The surface this binder covers lies on a host attachment protein from Bacteroidota. It includes an exposed β-strand, the face of a neighbouring helix, and a long stretch of strand and loop rich in glutamate. The binder is a 73-residue miniprotein with three strands and two helices. All the structures here are computed, and every gain or loss in binding is a prediction, with no measurement behind it.

Target sequence: MTTTKKLGIWMDHSSAYLIEYPIGPIEEIVTSKFTHEEKEQSLSKSEHLMHNKEQHEQAAFYKQLGDAIKNYEEVLLCGPTDAKQELYNLLREDHLFKNIKIDVEPADKLTDNQLHAFVRAHFSK

Starting binder: SNLTLRFRRQENGNLMLIIYSARGRPLLIVNRVAALTERQLRDIYRFLLRQYGGDERRARRALEIIVERRRRA

Predicted complex (target, then binder):
């Protein structure tokens, strides 16, 4: 028996909040120590040159989201702008994501509590 | 057991922020730190506060790192 790991993402063009479902207790262990570790990726020259063929500001953002998404079997993309649809369209055409079920839903102006409830309600159906 | 804030410089000059959980799972990705508005910083503060279990001191310290990098970006 394996619990399917699922991911809810609330996003616009500038940021994305990622929420696992079912909630792992480990996600809440931040009460042990504070940290402000400034971890700048050591400036790998090639890493800072993402893609000179496609100078698209959103491409790096969507690539980071894709990297997170590939670890899940079901994903909900939601949020107030067209960013969720743009990401979905990119992932649909990428063979790496063929086995991941990705749903897209509109979702405006959620508080942090509402966001968690929204993600839970979606995956509890 | 603590959040990790990673800043990544992109080839177009933008600075991206990724906040990871203690297990290394991304929790928040900010596309362009320099473009964060005051409202977005407030939203990030509330996110940080939740991650730190209501500990305002730790949430503020993490936010200060972000604000400082925003200023320099």
């Amino acid at each position: 028996m394996t619990t399917t790991k699922k991911l809810g993402i609330w996003m616009d063009h500038s940021s994305a909040y990622l929420i696992e479902y079912p909630i792992g207790p480990i996600e809440e262990i931040v009460t042990s120590k504070f940290t402000h570790e400034e971890k700048e990726q050591s400036l790998s020259k090639s890493e800072h040159l993402m893609h000179n063929k496609e100078q698209h500001e959103q491409a790096a953002f969507y690539k980071q989201l894709g990297d997170a998404i590939k670890n899940y079997e079901e994903v909900l993309l939601c949020g107030p702008t067209d960013a969720k649809q743009e990401l979905y369209n990119l992932l649909r055409e990428d063979h790496l994501f063929k086995n991941i079920k990705i749903d897209v839903e509109p979702a405006d102006k959620l508080t942090d509590n509402q966001l968690h409830a929204f993600v839970r309600a979606h995956f509890s159906k | 057991s603590n959040l990790t804030l990673r800043f990544r410089r992109q080839e177009n000059g933008n600075l991206m922020l990724i906040i990871y959980s203690a297990r290394g799972r991304p929790l928040l990705i900010v596309n362009r730190v320099a473009a964060l508005t005051e409202r977005q910083l407030r939203d990030i503060y509330r996110f940080l506060l939740r991650q730190y279990g209501g500990d305002e001191r730790r949430a503020r310290r993490a936010l200060e790192i972000i604000v400082e990098r925003r200023r320099r970006a």

At the outset, the binder's third strand pairs with the target backbone, Leu27 with target Leu18 and Ile29 with target Ala16. The Ile29 side chain nestles among target Leu18, Phe61, Gln64 and Leu65. From the binder's first helix, Arg50 forms a salt bridge with target Asp112. This design is the first reference, and each variant is made from, and compared with, the reference of the moment. Mutations always refer to the binder.

Design 1, Q10E+S21D+R23V+R58I, is far less likely to bind, by the model. No reliable placement emerges for it. In the reference, Gln10 in the first strand grazes target Ala60, loop residue Arg23 and helix residue Arg58 make only faint contact, and Ser21 makes none that lasts. Such light contacts do not explain the loss, and the mutations are dropped.

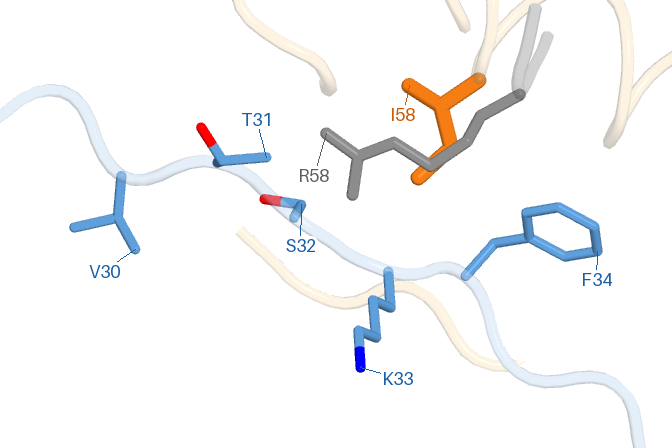
R58I beside target Val30 to Phe34, with the old side chain in gray, the new one in orange and target residues in blue. In every panel, a dashed line is a polar contact in that particular model; the discussion ignores those that don't recur across predictions.

With N2P+A22M+L27V+R69L, design 2 has a lower predicted chance of binding and is set aside. Near the binder's N-terminus, Asn2 hydrogen-bonds to the backbone of target Lys33, which proline, lacking a donor, cannot do. Met22 meets target Glu28 where alanine met Ile29, and Val27 keeps the strand pairing. Leu69, in the second helix, gives up a salt bridge to target Glu38 and finds no new partner. The cost cannot be assigned to any one change.

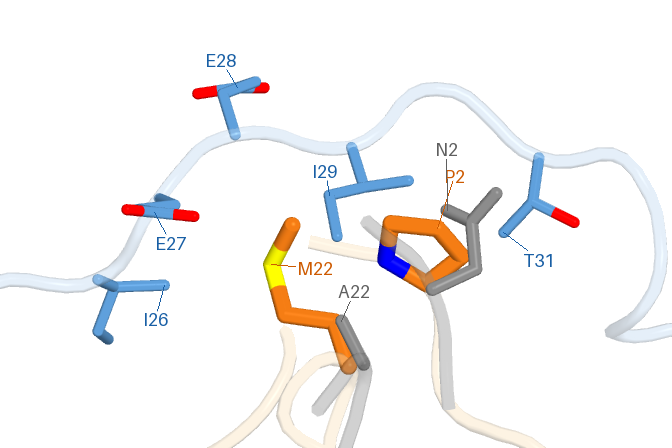
N2P and A22M near target Ile26 to Ile29 and Thr31, with the old binder laid onto the new pose.

Design 3 carries F7N+L28S+I29T+Y52M, and its modelled prospects of binding fall sharply. The complex cannot be placed with confidence. In the reference, Leu28 rests on target Tyr17, Tyr52 on target Val30, and the Phe7 backbone bonds to target Lys39. Serine and threonine put small polar groups on the pairing strand, plausibly stripping away the nonpolar surface that covers target Tyr17 and Phe61. The reference stands.

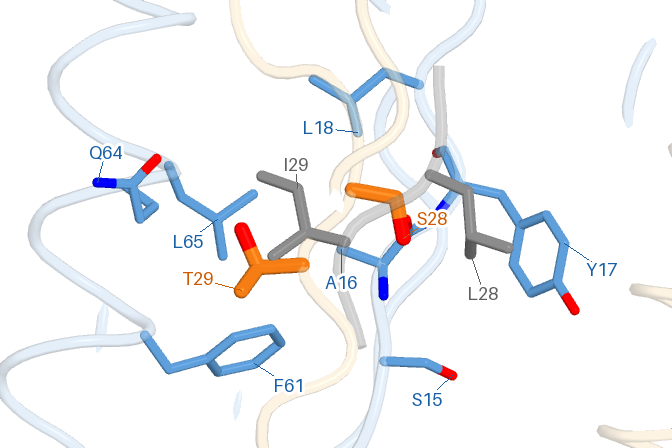
I29T and L28S among target Tyr17, Leu18, Phe61, Gln64 and Leu65, with the variant laid onto the earlier pose.

E11Q+R50E leaves design 4 much less likely to bind, according to the model, and is not kept. Loop position 11 only skims the target before and after. Arg50, however, pairs with target Asp112, hydrogen-bonds to Asn113 and lies along His116. Glutamate retains only the contact with Asp112, now acid against acid. That reversal is the probable cause, and new salt bridges from the binder's first strand do not make up for it.

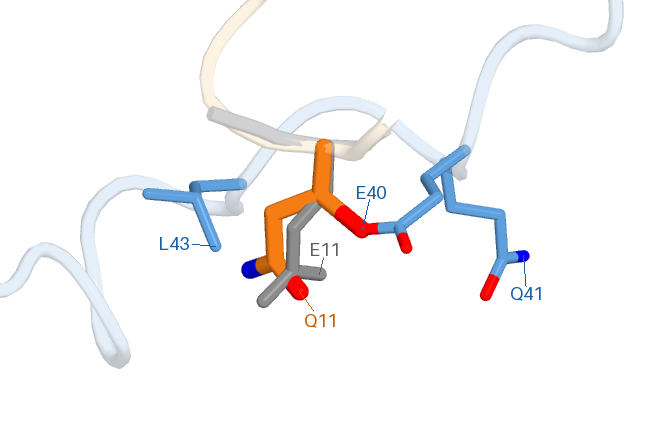
E11Q near target Glu40, Gln41 and Leu43, with the old binder laid onto the new pose.

Design 5 has the single mutation P26V, and the model finds it more likely to bind. Pro26, in the loop leading into the third strand, hardly reaches target Leu18 and Ala68, while valine sits against both. Its branched, nonpolar side chain suits this patch and also favors an extended backbone, so it may both improve the fit and steady the strand. This design becomes the reference.

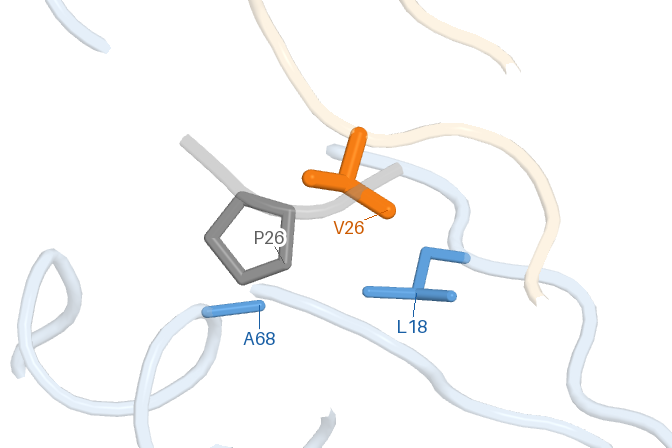
P26V with target Leu18 and Ala68.

R6K, in design 6, leaves the predicted chance of binding about the same. Arg6 in the first strand leans on target Glu37, and lysine has no lasting contact. That interaction appears to contribute little, and the reference is unchanged.

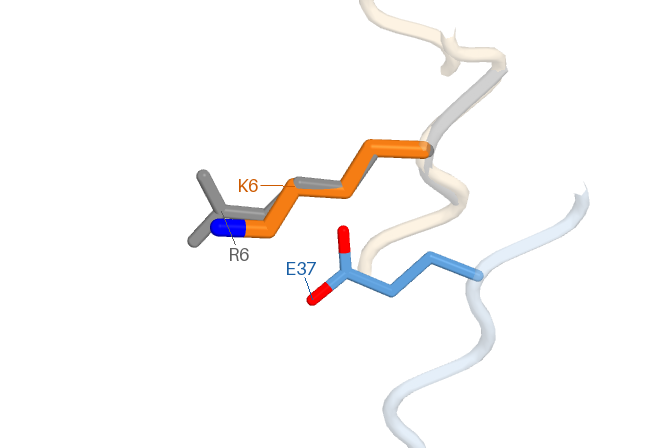
R6K and target Glu37, with the old binder laid onto the new pose.

Design 7, R6E+R8K, is more likely to bind, by the model. Glu6 lies against target Lys39 instead of Glu37, a sensible neighbour for an acid, although no salt bridge appears. Lys8 loses the arginine's hydrogen bond to target Gln64. Elsewhere, binder Thr4 gains contact with target Glu37, and binder Ile65 with target His36. Neither mutation is tested alone, so they share the credit and enter the reference together.

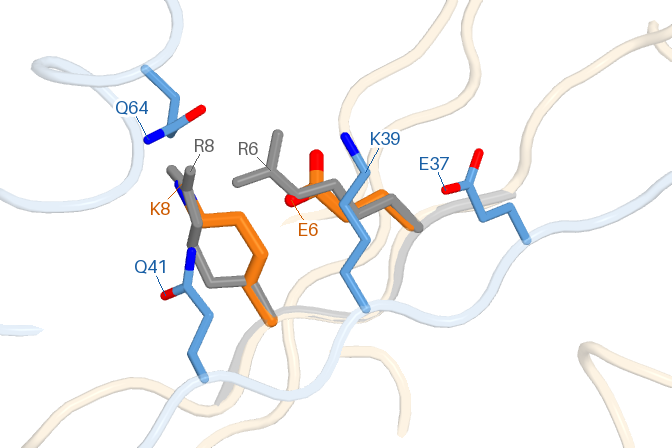
R6E and R8K with target Glu37, Lys39, Gln41 and Gln64, the old binder laid onto the new pose.

For design 8, T4S+N12F+R25Y+I29M, predicted binding becomes far less likely. No dependable complex is found. Thr4 had touched target Glu37, Asn12 had little contact, and loop residue Arg25 had a salt bridge to target Glu20 that tyrosine cannot make. Methionine keeps position 29 nonpolar but is unbranched and flexible. If that change is responsible, the site beside target Phe61 needs isoleucine's shape as well as its greasiness. None of these mutations is retained.

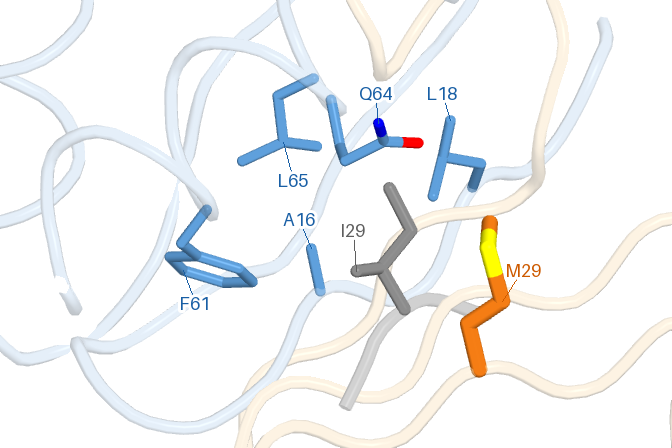
I29M among target Ala16, Leu18, Phe61, Gln64 and Leu65, with the variant laid onto the earlier pose.

Design 9 combines F7L+K8R+I29E+R32L and also fares much worse in the model, which cannot settle on a pose. Phe7, Lys8 and Arg32 are only lightly engaged in the reference, making I29E the natural suspect. Burying a carboxylate beside target Phe61 and Leu65 would mean shedding water without gaining a countercharge. The design is discarded.

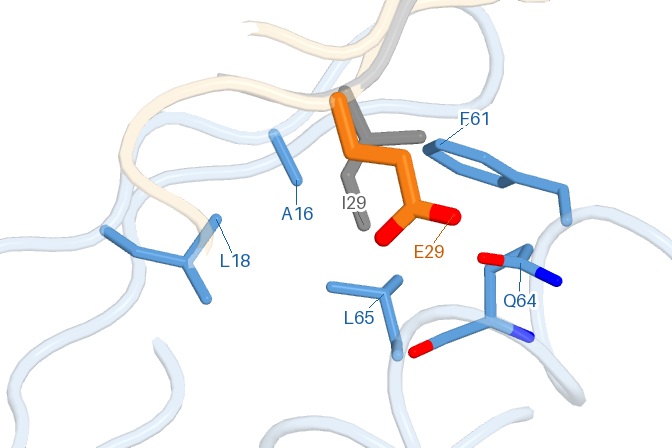
I29E with target Ala16, Leu18, Phe61, Gln64 and Leu65, the variant laid onto the earlier pose.

The model gives design 10, E6R+F7M+M16F+R58Q, a far lower chance of binding, so it goes no further. Met16, in the second strand, spans target Ala60, Phe61 and Gln64. The rigid phenylalanine keeps Ala60 and Phe61 but misses Gln64, as does nearby binder Ile18, suggesting a poorer fit against the target helix. Arg6 also loses the contact with target Lys39. Met7 stays peripheral, and Gln58 still hydrogen-bonds to target Ser32.

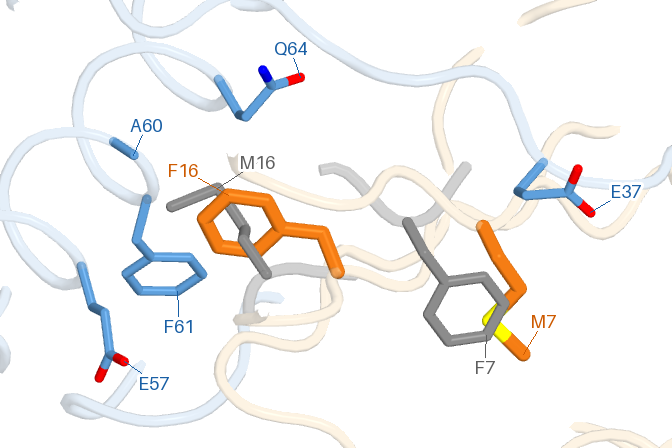
M16F and F7M with target Glu37, Glu57, Ala60, Phe61 and Gln64.

Design 11, I18T, is about as likely to bind as the reference, by the model. In the second strand, a nonpolar contact with target Gln64 becomes a hydrogen bond to the same residue. Glutamine offers both a hydrocarbon stem and a polar tip, which may be why either partner serves. Ile18 stays.

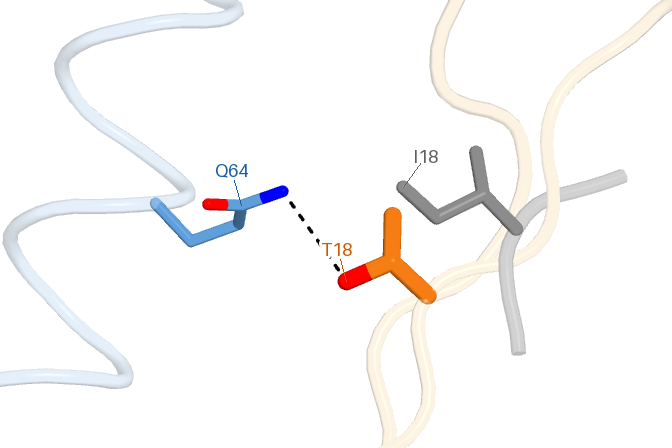
I18T beside target Gln64.

E11V makes no real difference to the predicted binding of design 12. Glutamate brushes target Leu49, and valine brushes target Gln41, Ser42 and Leu43. This loop position seems too loosely engaged for the swap to matter, and it is not adopted.

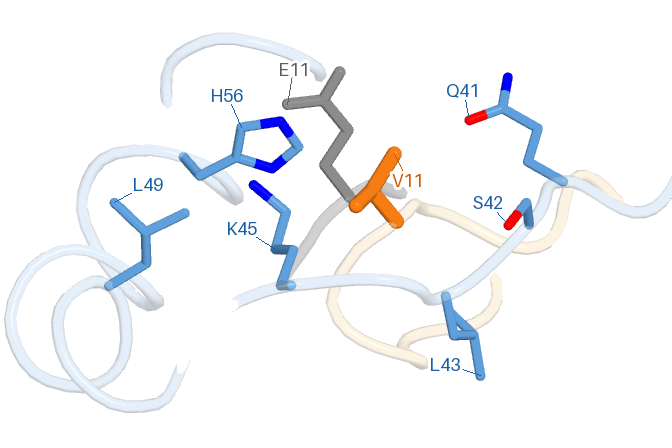
E11V near target Gln41, Ser42, Leu43, Lys45, Leu49 and His56.

Design 13 introduces N2D+L27Y+I29Q+R69Q, and binding is predicted to be much less likely. Its position on the target is unresolved. The mutations affect Asn2's bond to target Lys33, Arg69's salt bridge to target Glu38, and both ends of the strand pairing. Glutamine, though uncharged, brings a polar amide to the largely nonpolar site of Ile29. Threonine, methionine, glutamate and glutamine there all accompany large losses, though always alongside other changes. The reference holds.

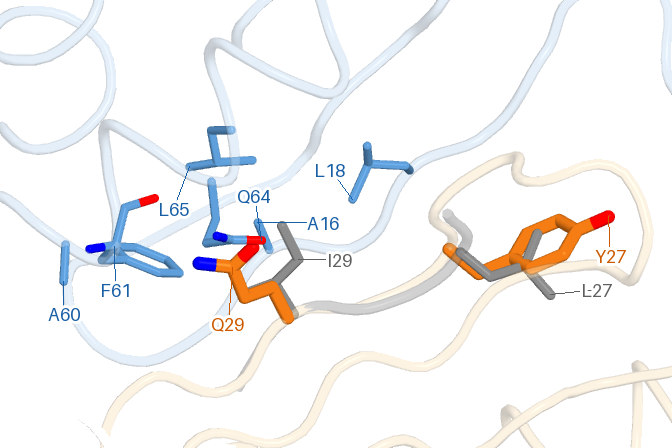
I29Q and L27Y with target Ala16, Leu18, Phe61, Gln64 and Leu65, the variant laid onto the earlier pose.

L5V+R50Y lowers the modelled likelihood of binding for design 14, which is not carried forward. Val5 loses the leucine's faint contacts around target Glu37. Tyr50 still lies against target His116, but the salt bridge to Asp112 and the hydrogen bonds to Asn113 and His116 vanish, and the binder moves. Together with design 4, this suggests that the site wants arginine's positive charge and hydrogen-bond donors.

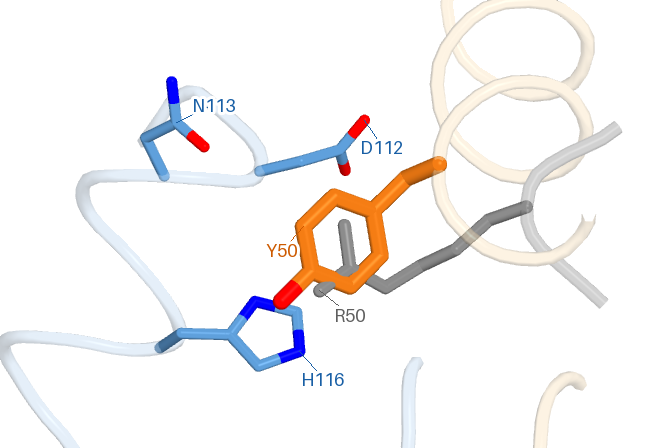
R50Y with target Asp112, Asn113 and His116.

Design 15, L3F+Q10K+R25K+R58E, comes out roughly level with the reference in predicted binding. Lys10 gains a salt bridge to target Glu57, while Lys25 loses the one to target Glu20. Glu58 drops a hydrogen bond to the backbone of target Ser32, and Phe3 remains marginal. The gains and losses may cancel, or each may be small. The reference is kept.

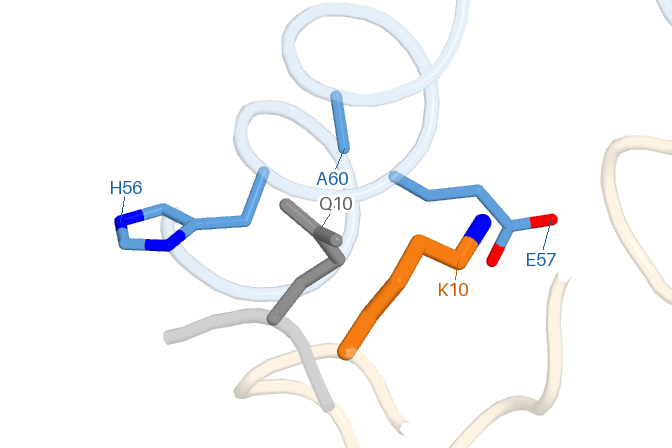
Q10K with target His56, Glu57 and Ala60.

With N12D+N31E, design 16 is far less likely to bind, by the model, and is abandoned. Both mutations put acids in binder loops near target Glu57. Asp12 sits close to that like charge. Glu31 keeps the backbone pairing with target Ser14 and the hydrogen bond to Gln58, but loses its bond to the His13 backbone and its contact with Glu57. The binder shifts, and its Asn14 also lets go of target Glu57. Repulsion is a reasonable explanation.

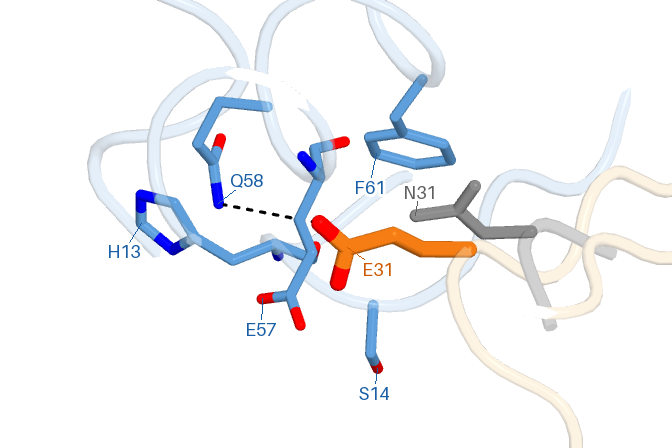
N31E with target His13, Ser14, Glu57, Gln58 and Phe61.

Design 17, F7L+I18T+L27F+D43G, suffers a large drop in its predicted chance of binding. The model offers no trustworthy pose. I18T was neutral alone, so suspicion falls on the others. Gly43 removes a salt bridge to target Lys109 and may loosen the first helix, Phe27 adds bulk to the pairing strand, and Leu7 replaces a ring that has little target contact but could support the fold. The reference remains.

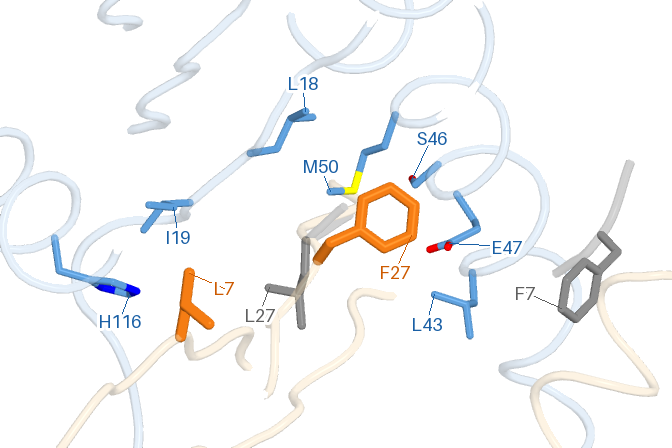
L27F and F7L with target Leu18, Ile19, Leu43, Ser46, Glu47, Met50 and His116.

S21N+V30Q+L36I+R69M makes design 18 more likely to bind, by the model, and it becomes the reference. Asn21 and Gln30 only graze the target, and Ile36 has no stable contact. Met69 exchanges the salt bridge with target Glu38 for contact with Phe34, whose ring suits a flexible nonpolar chain. Leucine found no such partner in design 2. The binder also repositions, and its Leu3 now forms backbone hydrogen bonds with target Ile29 and Thr31. This new strand pairing may underlie the gain, but no single mutation can be credited.

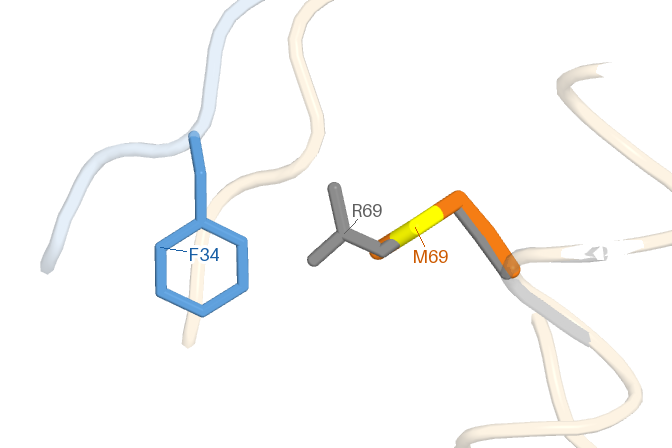
R69M beside target Phe34, with the old binder laid onto the new pose.

Design 18 is the best overall, carrying R6E+R8K+S21N+P26V+V30Q+L36I+R69M. Its interface is confidently modelled, and it is predicted to be far more likely to bind than the starting design.

Final binder: SNLTLEFKRQENGNLMLIIYNARGRVLLIQNRVAAITERQLRDIYRFLLRQYGGDERRARRALEIIVEMRRRA

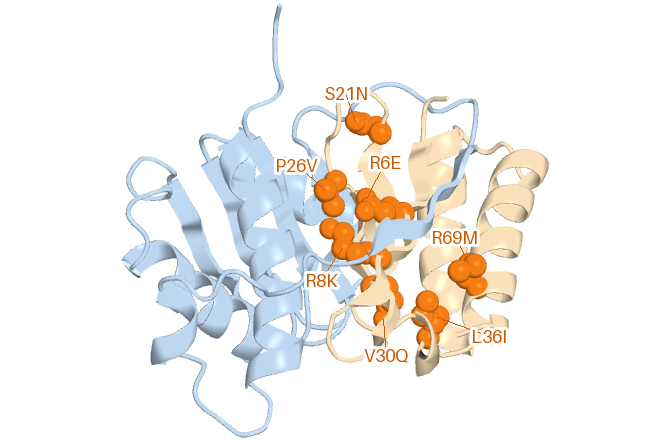
The final complex, with the target in pale blue, the binder in pale orange and the side chains that differ from the start as orange spheres.

For this target, the predictions favor a binder that pairs backbone to backbone along two edges. Binder Leu27, Ile29 and Asn31 run beside target Leu18, Ala16 and Ser14, while the first strand, from Leu3 to Arg9, follows target Ile29 to Glu37. Branched nonpolar side chains suit the centre: Ile29 against target Phe61 and Leu65, Leu28 on target Tyr17, and Val26 against target Leu18 and Ala68, the one gain traced to a single mutation. The best design also keeps flexible methionines, Met16 against target Ala60 and Gln64 and Met69 against target Phe34, and an arginine at position 50 for target Asp112, Asn113 and His116.

Binder positions 6, 11 and 18 each tolerate a substitution on their own. On evidence from combined mutations, the predictions argue against replacing Ile29 or Arg50, putting aromatic rings at positions 16 or 27, and placing acids at positions 12 and 31, near target Glu57. Phe7 is also best left alone, since every design that changes it is predicted to fare far worse.